# Minibinder design against a DUF5615 domain-containing protein

The target was a DUF5615 domain-containing protein from Armatimonadota.

Target sequence: MRVLLDNNIDHRFGRLLTGHEVVHARHLGWAELYNGDRFGAAEKAGFVVLITGDKNMRYQQNLKGRTISIITLNALFADLRGISPLVPQVLAALADLPVGAFVTITPTGEN

Starting binder sequence: MLEELKKEFEKSLIEFLKNMARDYERMKEKHGIEGGRKFLRTAIEALIAFIEVWLEEFKEAEQ

This is the structural model for those sequences.
């Protein structure tokens, strides 16, 4: 699956998503040219999902008619140490990813 | 410094494994035993990559 990592995600997180083609947004060089329409640009480039640490994205964005989905990592700290334990949940979400959906992954911290 | 890094690795590894076990059960429930096995194979590959990233952290700490 072709996965786009938002700028607020540590690029090393992509190495943990084995079996997927992961690209970090800072390596694309077109984010500035597509201000406000980065979802259209990502879809045109063949991405099916954006993984982000922006917890407000589902309240500020509309995916109506889009093929790209958004996974939000709702961790207290968005550094690699805080988000790396979420990899199994991300892999499970990628296996059942609905089209044009918002998915939020939250650390349980229990048990 | 190195001892603190070991503690963080242990904590992160335990959380990773707990999440893996929970999501394995969920995938079995939703997609049957073969769905759970497919998820687990992928998660094990990710665990190896997770360990490799931490080995780089330990290498940096040891200089």
């Amino acid at each position: 699956m072709r996965v786009l990592l938002d700028n607020n995600i540590d690029h090393r997180f992509g190495r943990l998503l084995t079996g997927h083609e992961v690209v970090h947004a800072r390596h694309l060089g077109w984010a500035e040219l597509y201000n406000g329409d980065r979802f259209g640009a990502a879809e045109k480039a063949g991405f099916v999902v954006l993984i982000t640490g922006d917890k407000n994205m589902r309240y500020q964005q509309n995916l109506k008619g889009r093929t790209i989905s958004i996974i939000t990592l709702n961790a207290l700290f968005a550094d690699l140490r805080g988000i790396s334990p979420l990899v199994p949940q991300v892999l499970a979400a990628l296996a059942d990813l609905p089209v044009g959906a918002f998915v939020t992954i939250t650390p349980t911290g229990e048990n | 410094m190195l001892e603190e890094l070991k503690k963080e690795f242990e904590k992160s590894l335990i959380e990773f494994l707990k999440n893996m076990a929970r999501d394995y059960e969920r995938m079995k429930e939703k997609h049957g035993i073969e769905g759970g096995r497919k998820f687990l194979r992928t998660a094990i590959e990710a665990l190896i990559a997770f360990i490799e990233v931490w080995l780089e952290e330990f290498k940096e700490a040891e200089q």

All structures were modelled, and every effect on binding was predicted from those models rather than measured.

## 1. E8Y and A46T

In the starting binder, the first reference, Glu8 on helix 1 formed a salt bridge with target Arg81. Ala46 on helix 2 lay lightly against target Leu16, Thr18, Val87 and Leu91.

The variant ranked far lower and could not be placed confidently on the target. Tyrosine removed a favorable charge, and branched threonine may have crowded the space around position 46; either could have been responsible.

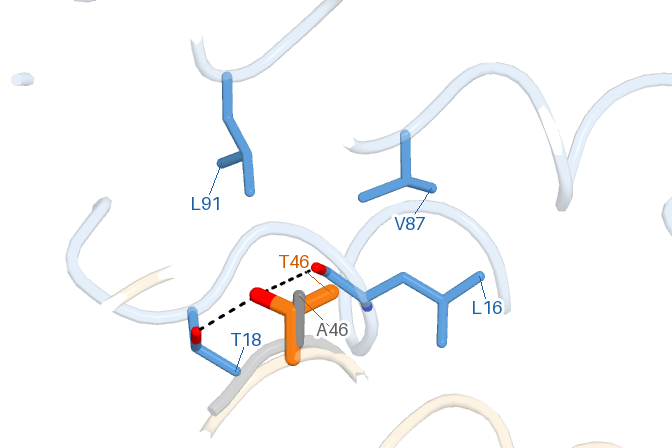
A46T beside target Leu16, Thr18, Val87 and Leu91, with the old side chain gray, the new one orange and target residues blue. Dashes in these pictures mark polar contacts in a single prediction; a bond that most other predictions lack is treated as absent in the text.

## 2. F16S and N19Q

Binder Phe16 rested on target Pro85, Val87 and Pro88. Binder Asn19 touched target Pro88 and hydrogen-bonded to Gln89 and the Pro85 backbone.

Together the mutations were predicted to be strongly deleterious, leaving no reliable binding mode. Serine probably left the hydrophobic patch uncovered, while the longer glutamine may have misplaced the hydrogen-bonding amide.

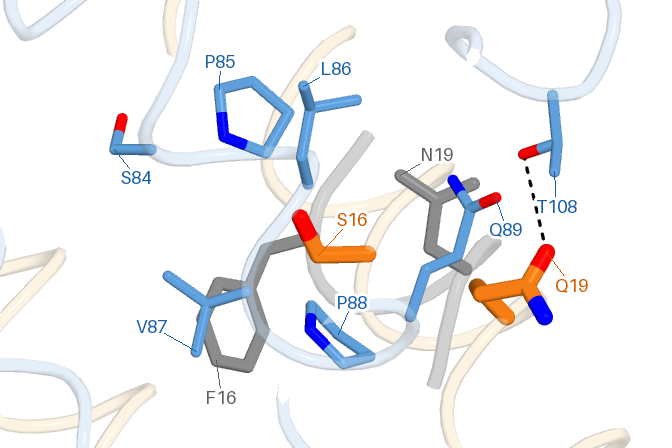
F16S and N19Q with the target stretch from Ser84 to Gln89.

## 3. E8D and F39Y

Binder Glu8 paired with target Arg81, and Phe39 on helix 2 covered target Pro88, Leu91 and Ala92.

This design ranked higher and became the reference. Asp8 kept the salt bridge and also packed against Arg81. Tyr39 stayed on Leu91 and Ala92 while hydrogen-bonding to the Pro88 backbone. Elsewhere, binder Val53 reached target Arg12 and Arg15, and binder Trp54 reached target Leu80, though binder Glu57 lost its bridge to Arg81. Both mutations plausibly helped by adding an interaction while preserving the side chain's character.

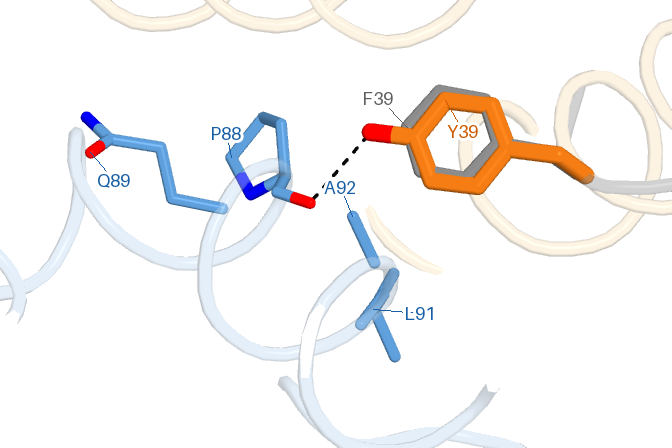
F39Y beside target Pro88, Gln89, Leu91 and Ala92.

## 4. Y39V and E57Q

Binder Tyr39 bonded to the backbone of target Pro88 and lay on Leu91 and Ala92. Binder Glu57, on helix 2, paired with target Arg12 and touched Leu80.

The result ranked far below the reference. Val39 only grazed Ala92, Gln57 hardly engaged Arg12 or Leu80, and binder Val53 and Trp54 left Leu80. Losing a ring and a charge probably loosened helix 2 at two separate points.

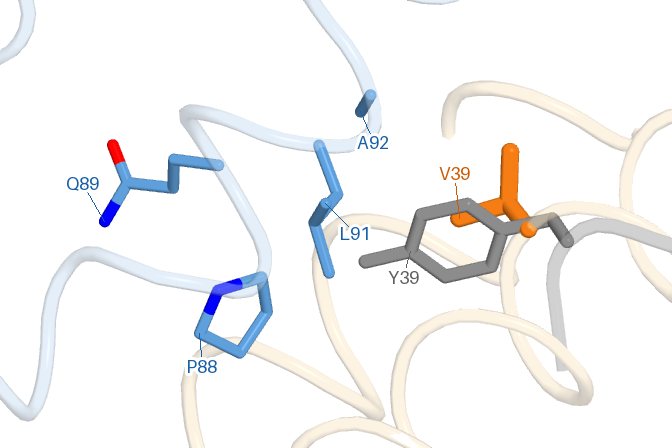
Y39V beside target Pro88, Gln89, Leu91 and Ala92.

## 5. R22L and E57D

Arg22 on binder helix 1 hydrogen-bonded to target Thr108, while binder Glu57 contacted target Arg12 and Leu80.

The pair was predicted to be deleterious. Leu22 had no group to replace the hydrogen bond. Asp57 kept the Arg12 salt bridge but no longer packed on Leu80, and binder Trp54 lost target Leu80 and Ser84. The shorter acid may have supplied the charge without the packing.

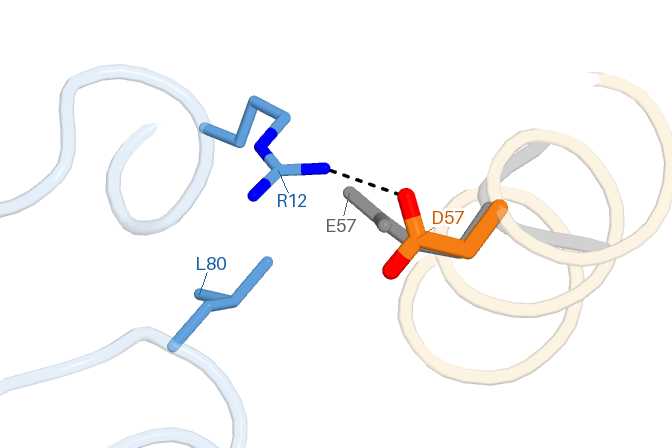
E57D beside target Arg12 and Leu80.

## 6. A46V and E56P

On binder helix 2, Ala46 made a backbone hydrogen bond to target Thr18, and Glu56 formed a salt bridge with target Arg15.

The variant ranked much lower, with no dependable placement. Proline lacks the backbone NH that a helix needs and may have distorted helix 2. Valine, like threonine in step 1, may also have been too bulky at position 46.

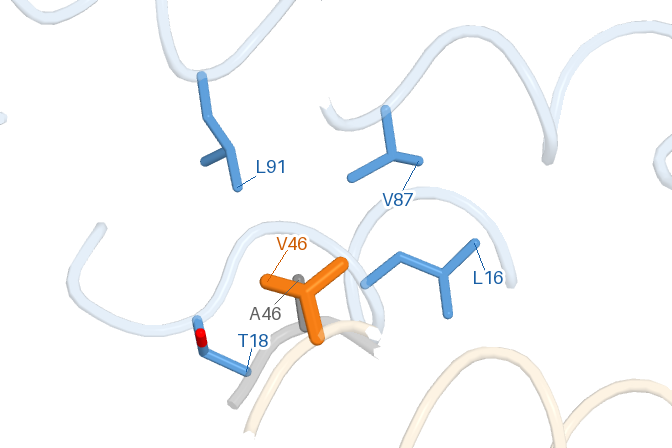
A46V beside target Leu16, Thr18, Val87 and Leu91.

## 7. A49K and F50W

These neighbors on binder helix 2 touched different target residues: Ala49 sat on Leu16, and Phe50 on Ser84.

The prediction was strongly deleterious. Trp50 contacted Leu16 and hydrogen-bonded to Ser84, but Lys49 made only glancing contacts, and binder Val53 lost target Arg12 and Leu16. The added bulk may have displaced the helix, and a lysine near target Arg15 risked charge repulsion.

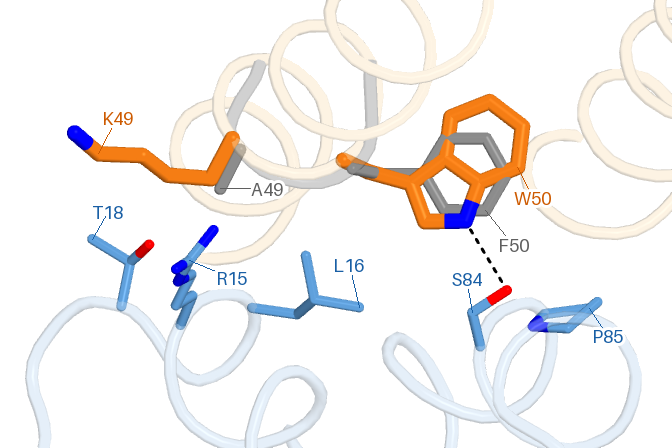
A49K and F50W beside target Arg15, Leu16, Thr18, Ser84 and Pro85.

## 8. E15D and F50Y

Glu15 on binder helix 1 lay against target Pro85, and binder Phe50 against target Ser84.

Relative to the reference, the design ranked lower. Both replacements kept those contacts, although binder Asp8 stopped packing on target Arg81 and binder Val53 left target Arg12 and Arg15. Contacts at the mutated sites did not explain the drop, though aspartate's weaker preference for helices may have contributed.

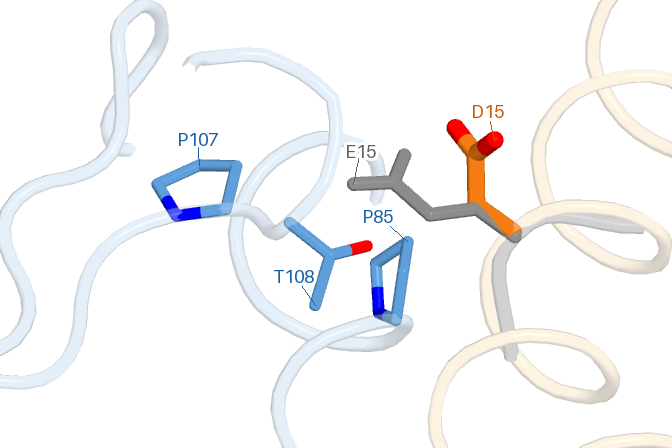
E15D beside target Pro85, Pro107 and Thr108.

## 9. E15P and M20R

Along binder helix 1, Glu15 touched target Pro85 and Met20 touched target Pro88.

These mutations were predicted to be highly deleterious, and the binding mode became uncertain. A mid-helix proline could have kinked the binder, while arginine would have brought a charge onto a nonpolar surface.

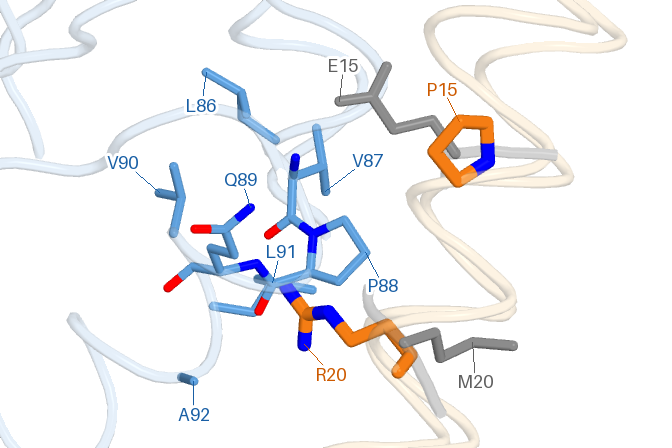
E15P and M20R, laid onto the earlier design's pose, with target Leu86 to Ala92.

## 10. F16Y and E56S

Binder Phe16 covered target Pro85, Val87 and Pro88, and binder Glu56 paired with target Arg15.

The variant ranked below the reference. Tyr16 retained the same partners, whereas Ser56 made no stable contact. Possible costs included a hydroxyl on the hydrophobic patch and a short, poorly helix-forming residue at position 56.

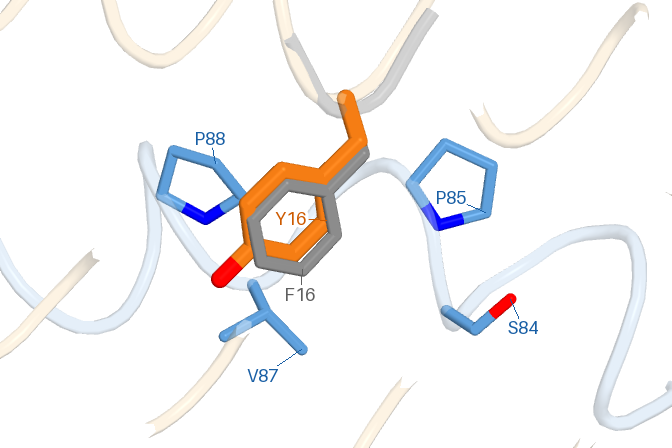
F16Y beside target Ser84, Pro85, Val87 and Pro88.

## 11. S12D and E56Q

Ser12 on binder helix 1 hydrogen-bonded to the backbone of target Arg81. Binder Glu56 bridged to target Arg15.

A large deleterious effect was predicted. Asp12 lay against target Pro85 without the hydrogen bond, and Gln56 found no lasting partner. Binder Val53 also lost target Arg12 and Arg15. A carboxylate so close to the target backbone may have been poorly accommodated, though its effect was not isolated.

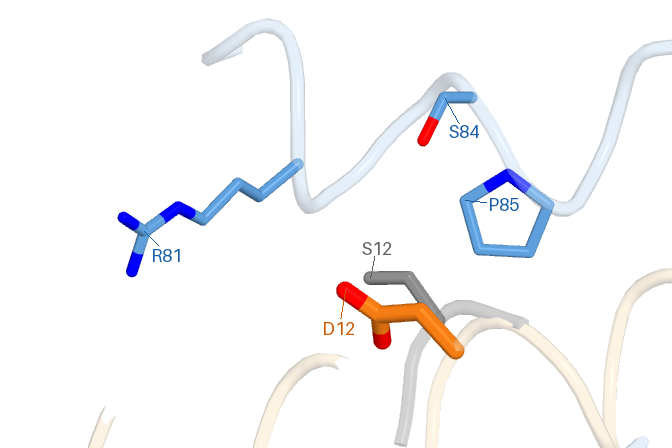
S12D beside target Arg81, Ser84 and Pro85.

## 12. S12R and F50Q

Binder Ser12 bonded to the backbone of target Arg81, and binder Phe50 rested on target Ser84.

This combination ranked far lower. Binder Arg12 kept the backbone bond and packed on Arg81, while Gln50 touched target Leu16 and hydrogen-bonded to Ser84. Binder Asp8 and Val53 both lost packing. The new contacts probably could not offset a bulky positive residue beside Arg81, the loss of an aromatic ring, or both.

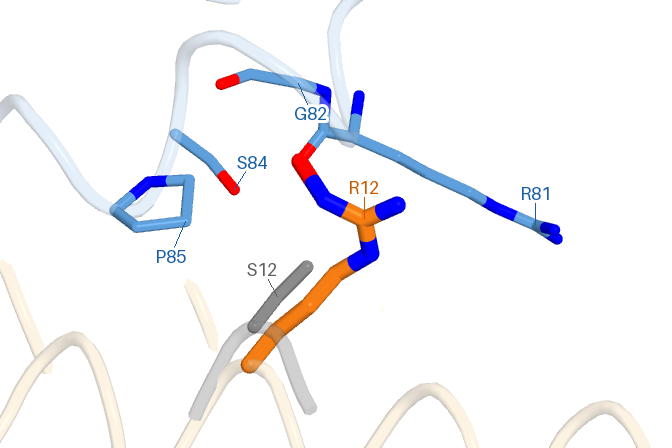
S12R beside target Arg81, Gly82, Ser84 and Pro85.

## 13. D23A and A43V

Asp23 on binder helix 1 touched target Gln89 and Ala92 and hydrogen-bonded to the Gln89 backbone. Ala43 on helix 2 just reached target Leu91.

The pair was predicted to be neutral and was not kept. Ala23 made little contact, but Val43 packed against target Pro88 and Leu91, and binder Met27 reached Ala92. Binder Trp54 lost target Leu80 and Ser84. Gains and losses may have cancelled.

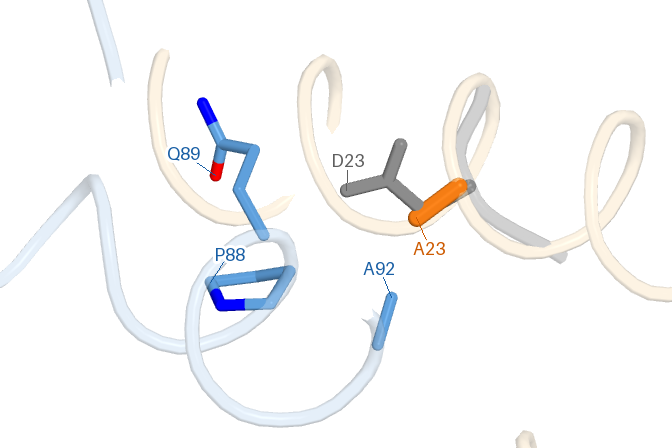
D23A beside target Pro88, Gln89 and Ala92.

## 14. E15L and A49I

Binder Glu15 rested on target Pro85, and binder Ala49 on target Leu16.

The design ranked lower. Leu15 stayed on Pro85, and Ile49 touched target Arg15 as well as Leu16. However, binder Ala46 lost its backbone bond to target Thr18, and binder Val53 left target Arg12 and Arg15. As with lysine in step 7, a larger residue at position 49 may have pushed helix 2 away.

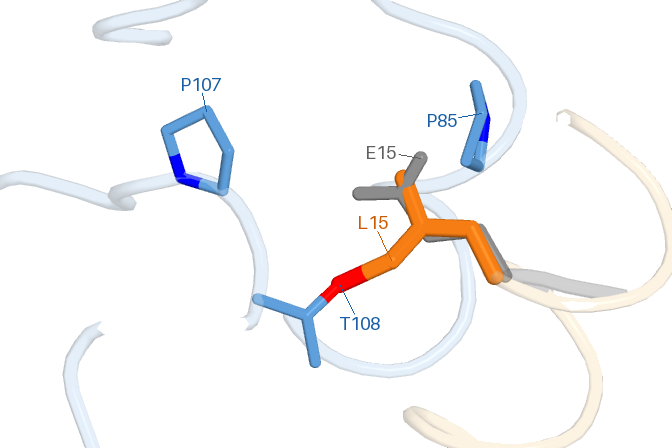
E15L beside target Pro85, Pro107 and Thr108.

## 15. S12A and D23M

Both binder residues hydrogen-bonded to the target backbone, Ser12 at Arg81 and Asp23 at Gln89. Asp23 also packed against Gln89 and Ala92.

The mutations were predicted to be beneficial, and the variant became the reference. Ala12 made only light contact, while Met23 spread over target Pro88, Gln89 and Ala92. Binder Tyr39 gained packing on Pro88. Better nonpolar coverage probably outweighed the lost hydrogen bonds, and both new residues favor helices.

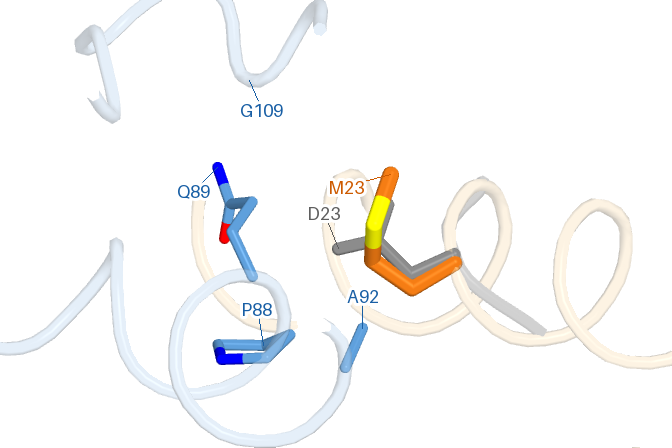
D23M beside target Pro88, Gln89, Ala92 and Gly109.

## 16. K30R and E56R

Lys30 on binder helix 1 formed a salt bridge with target Asp96, as binder Glu56 did with target Arg15.

The variant ranked about level with the reference, which stayed in place. Arg30 preserved its bridge, while Arg56 put a positive charge near Arg15. The contacts did not explain why this was tolerated, but the result suggested that the Glu56 bridge was not essential.

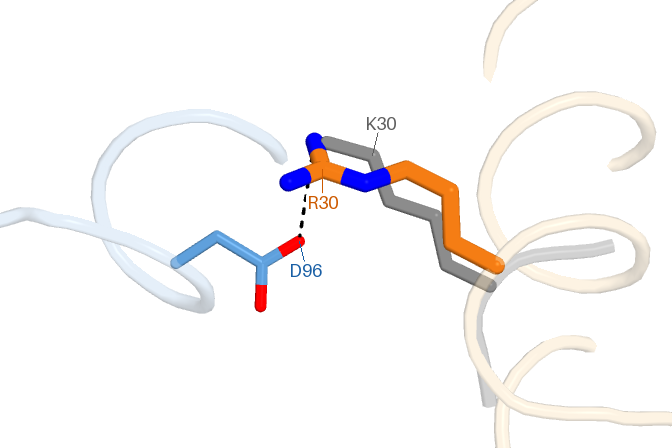
K30R beside target Asp96.

## 17. T42Y and E56W

On binder helix 2, Thr42 packed against target Leu91 and Glu56 paired with target Arg15.

The predicted effect was deleterious. Tyr42 only brushed target Thr18 and Leu91, and Trp56 had no consistent contact. Binder Val53 lost target Arg12, and binder Glu57 lost target Leu80. Neither large ring appeared to find a surface that suited it.

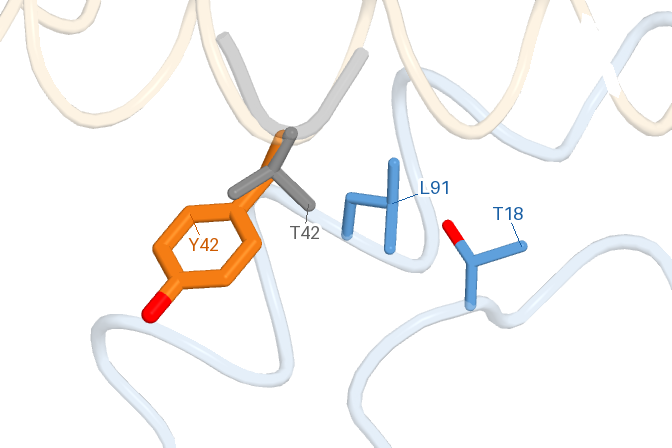
T42Y beside target Thr18 and Leu91.

## 18. K11E and F58I

Neither Lys11 on binder helix 1 nor Phe58 on helix 2 had a persistent contact with the target.

The design ranked higher and was adopted as the reference. Glu11 formed a salt bridge with target Arg81, as did binder Glu15, while Ile58 remained out of contact. Binder Glu57 shifted its packing from target Leu80 to Arg12. Swapping a positive charge for a negative one near Arg81 was the likelier cause, although an indirect effect of F58I could not be excluded.

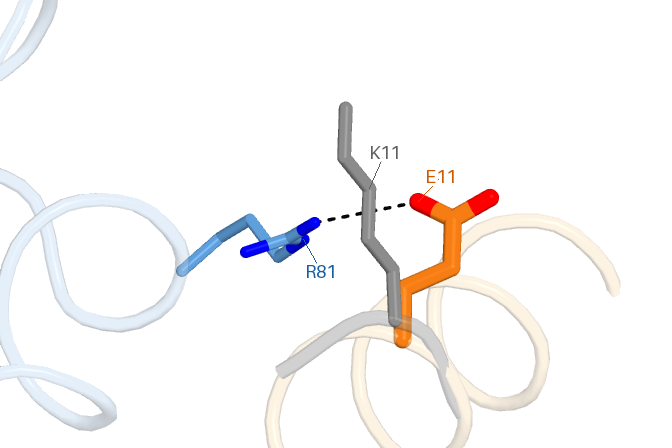
K11E beside target Arg81.

## 19. E15L and E45K

Binder Glu15 now paired with target Arg81 as well as touching Pro85. Glu45 on binder helix 2 grazed target Thr18.

The combination was predicted to be neutral, so the reference was retained. Leu15 kept the Pro85 contact, and Lys45 packed against Thr18. Binder positions 11 and 15 lost their bridges to Arg81, but Asp8 regained one, suggesting that these acids could partly stand in for each other.

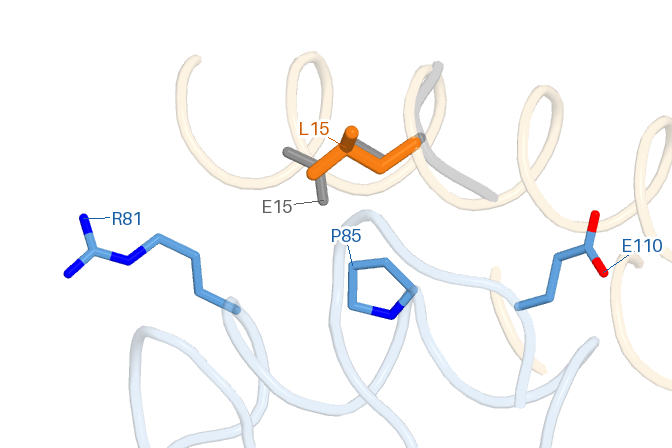
E15L beside target Arg81, Pro85 and Glu110.

## Final design

The best design came from step 18 and carried E8D, K11E, S12A, D23M, F39Y and F58I. It ranked far higher than the starting binder, and its interface was predicted with confidence.

Final binder sequence: MLEELKKDFEEALIEFLKNMARMYERMKEKHGIEGGRKYLRTAIEALIAFIEVWLEEIKEAEQ

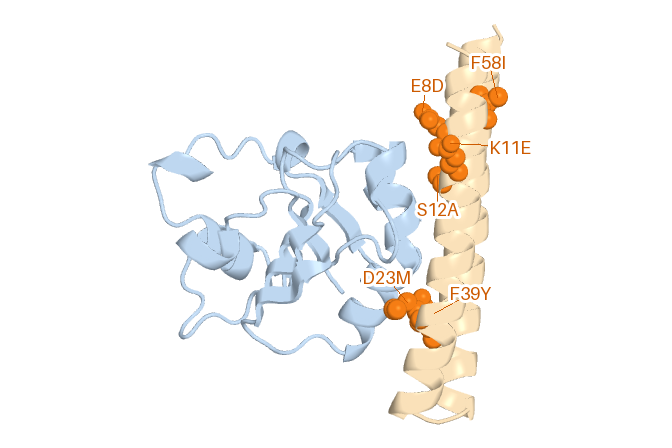
The final complex, with the target pale blue, the binder pale orange and side chains that differ from the start as orange spheres.

## What the predictions favor

Because mutations were made in pairs, preferences at single positions remained inferences.

The predictions favored nonpolar coverage of target Pro85, Val87, Pro88, Leu91 and Ala92 by binder Phe16, Met20, Met23 and Tyr39, supported by Thr42. Binder Tyr39 and Asn19 added hydrogen bonds to the target backbone. Further along helix 2, Phe50, Val53 and Trp54 covered the surface around target Leu16, Leu80 and Ser84, and every variant that replaced Phe50 ranked lower.

Around this core, the models favored acids at binder positions 8, 11 and 15 near target Arg81, though the one at 15 appeared replaceable. They also favored Glu57 facing target Arg12, and lysine or arginine at binder position 30 facing target Asp96. Glu56 paired with target Arg15, but arginine was tolerated there.

Binder positions 12, 46 and 49 appeared to need small side chains, with alanine at each in the best design. The predictions argued against bulk or charge at those sites, prolines within the helices, and small replacements for the rings at positions 16 and 39.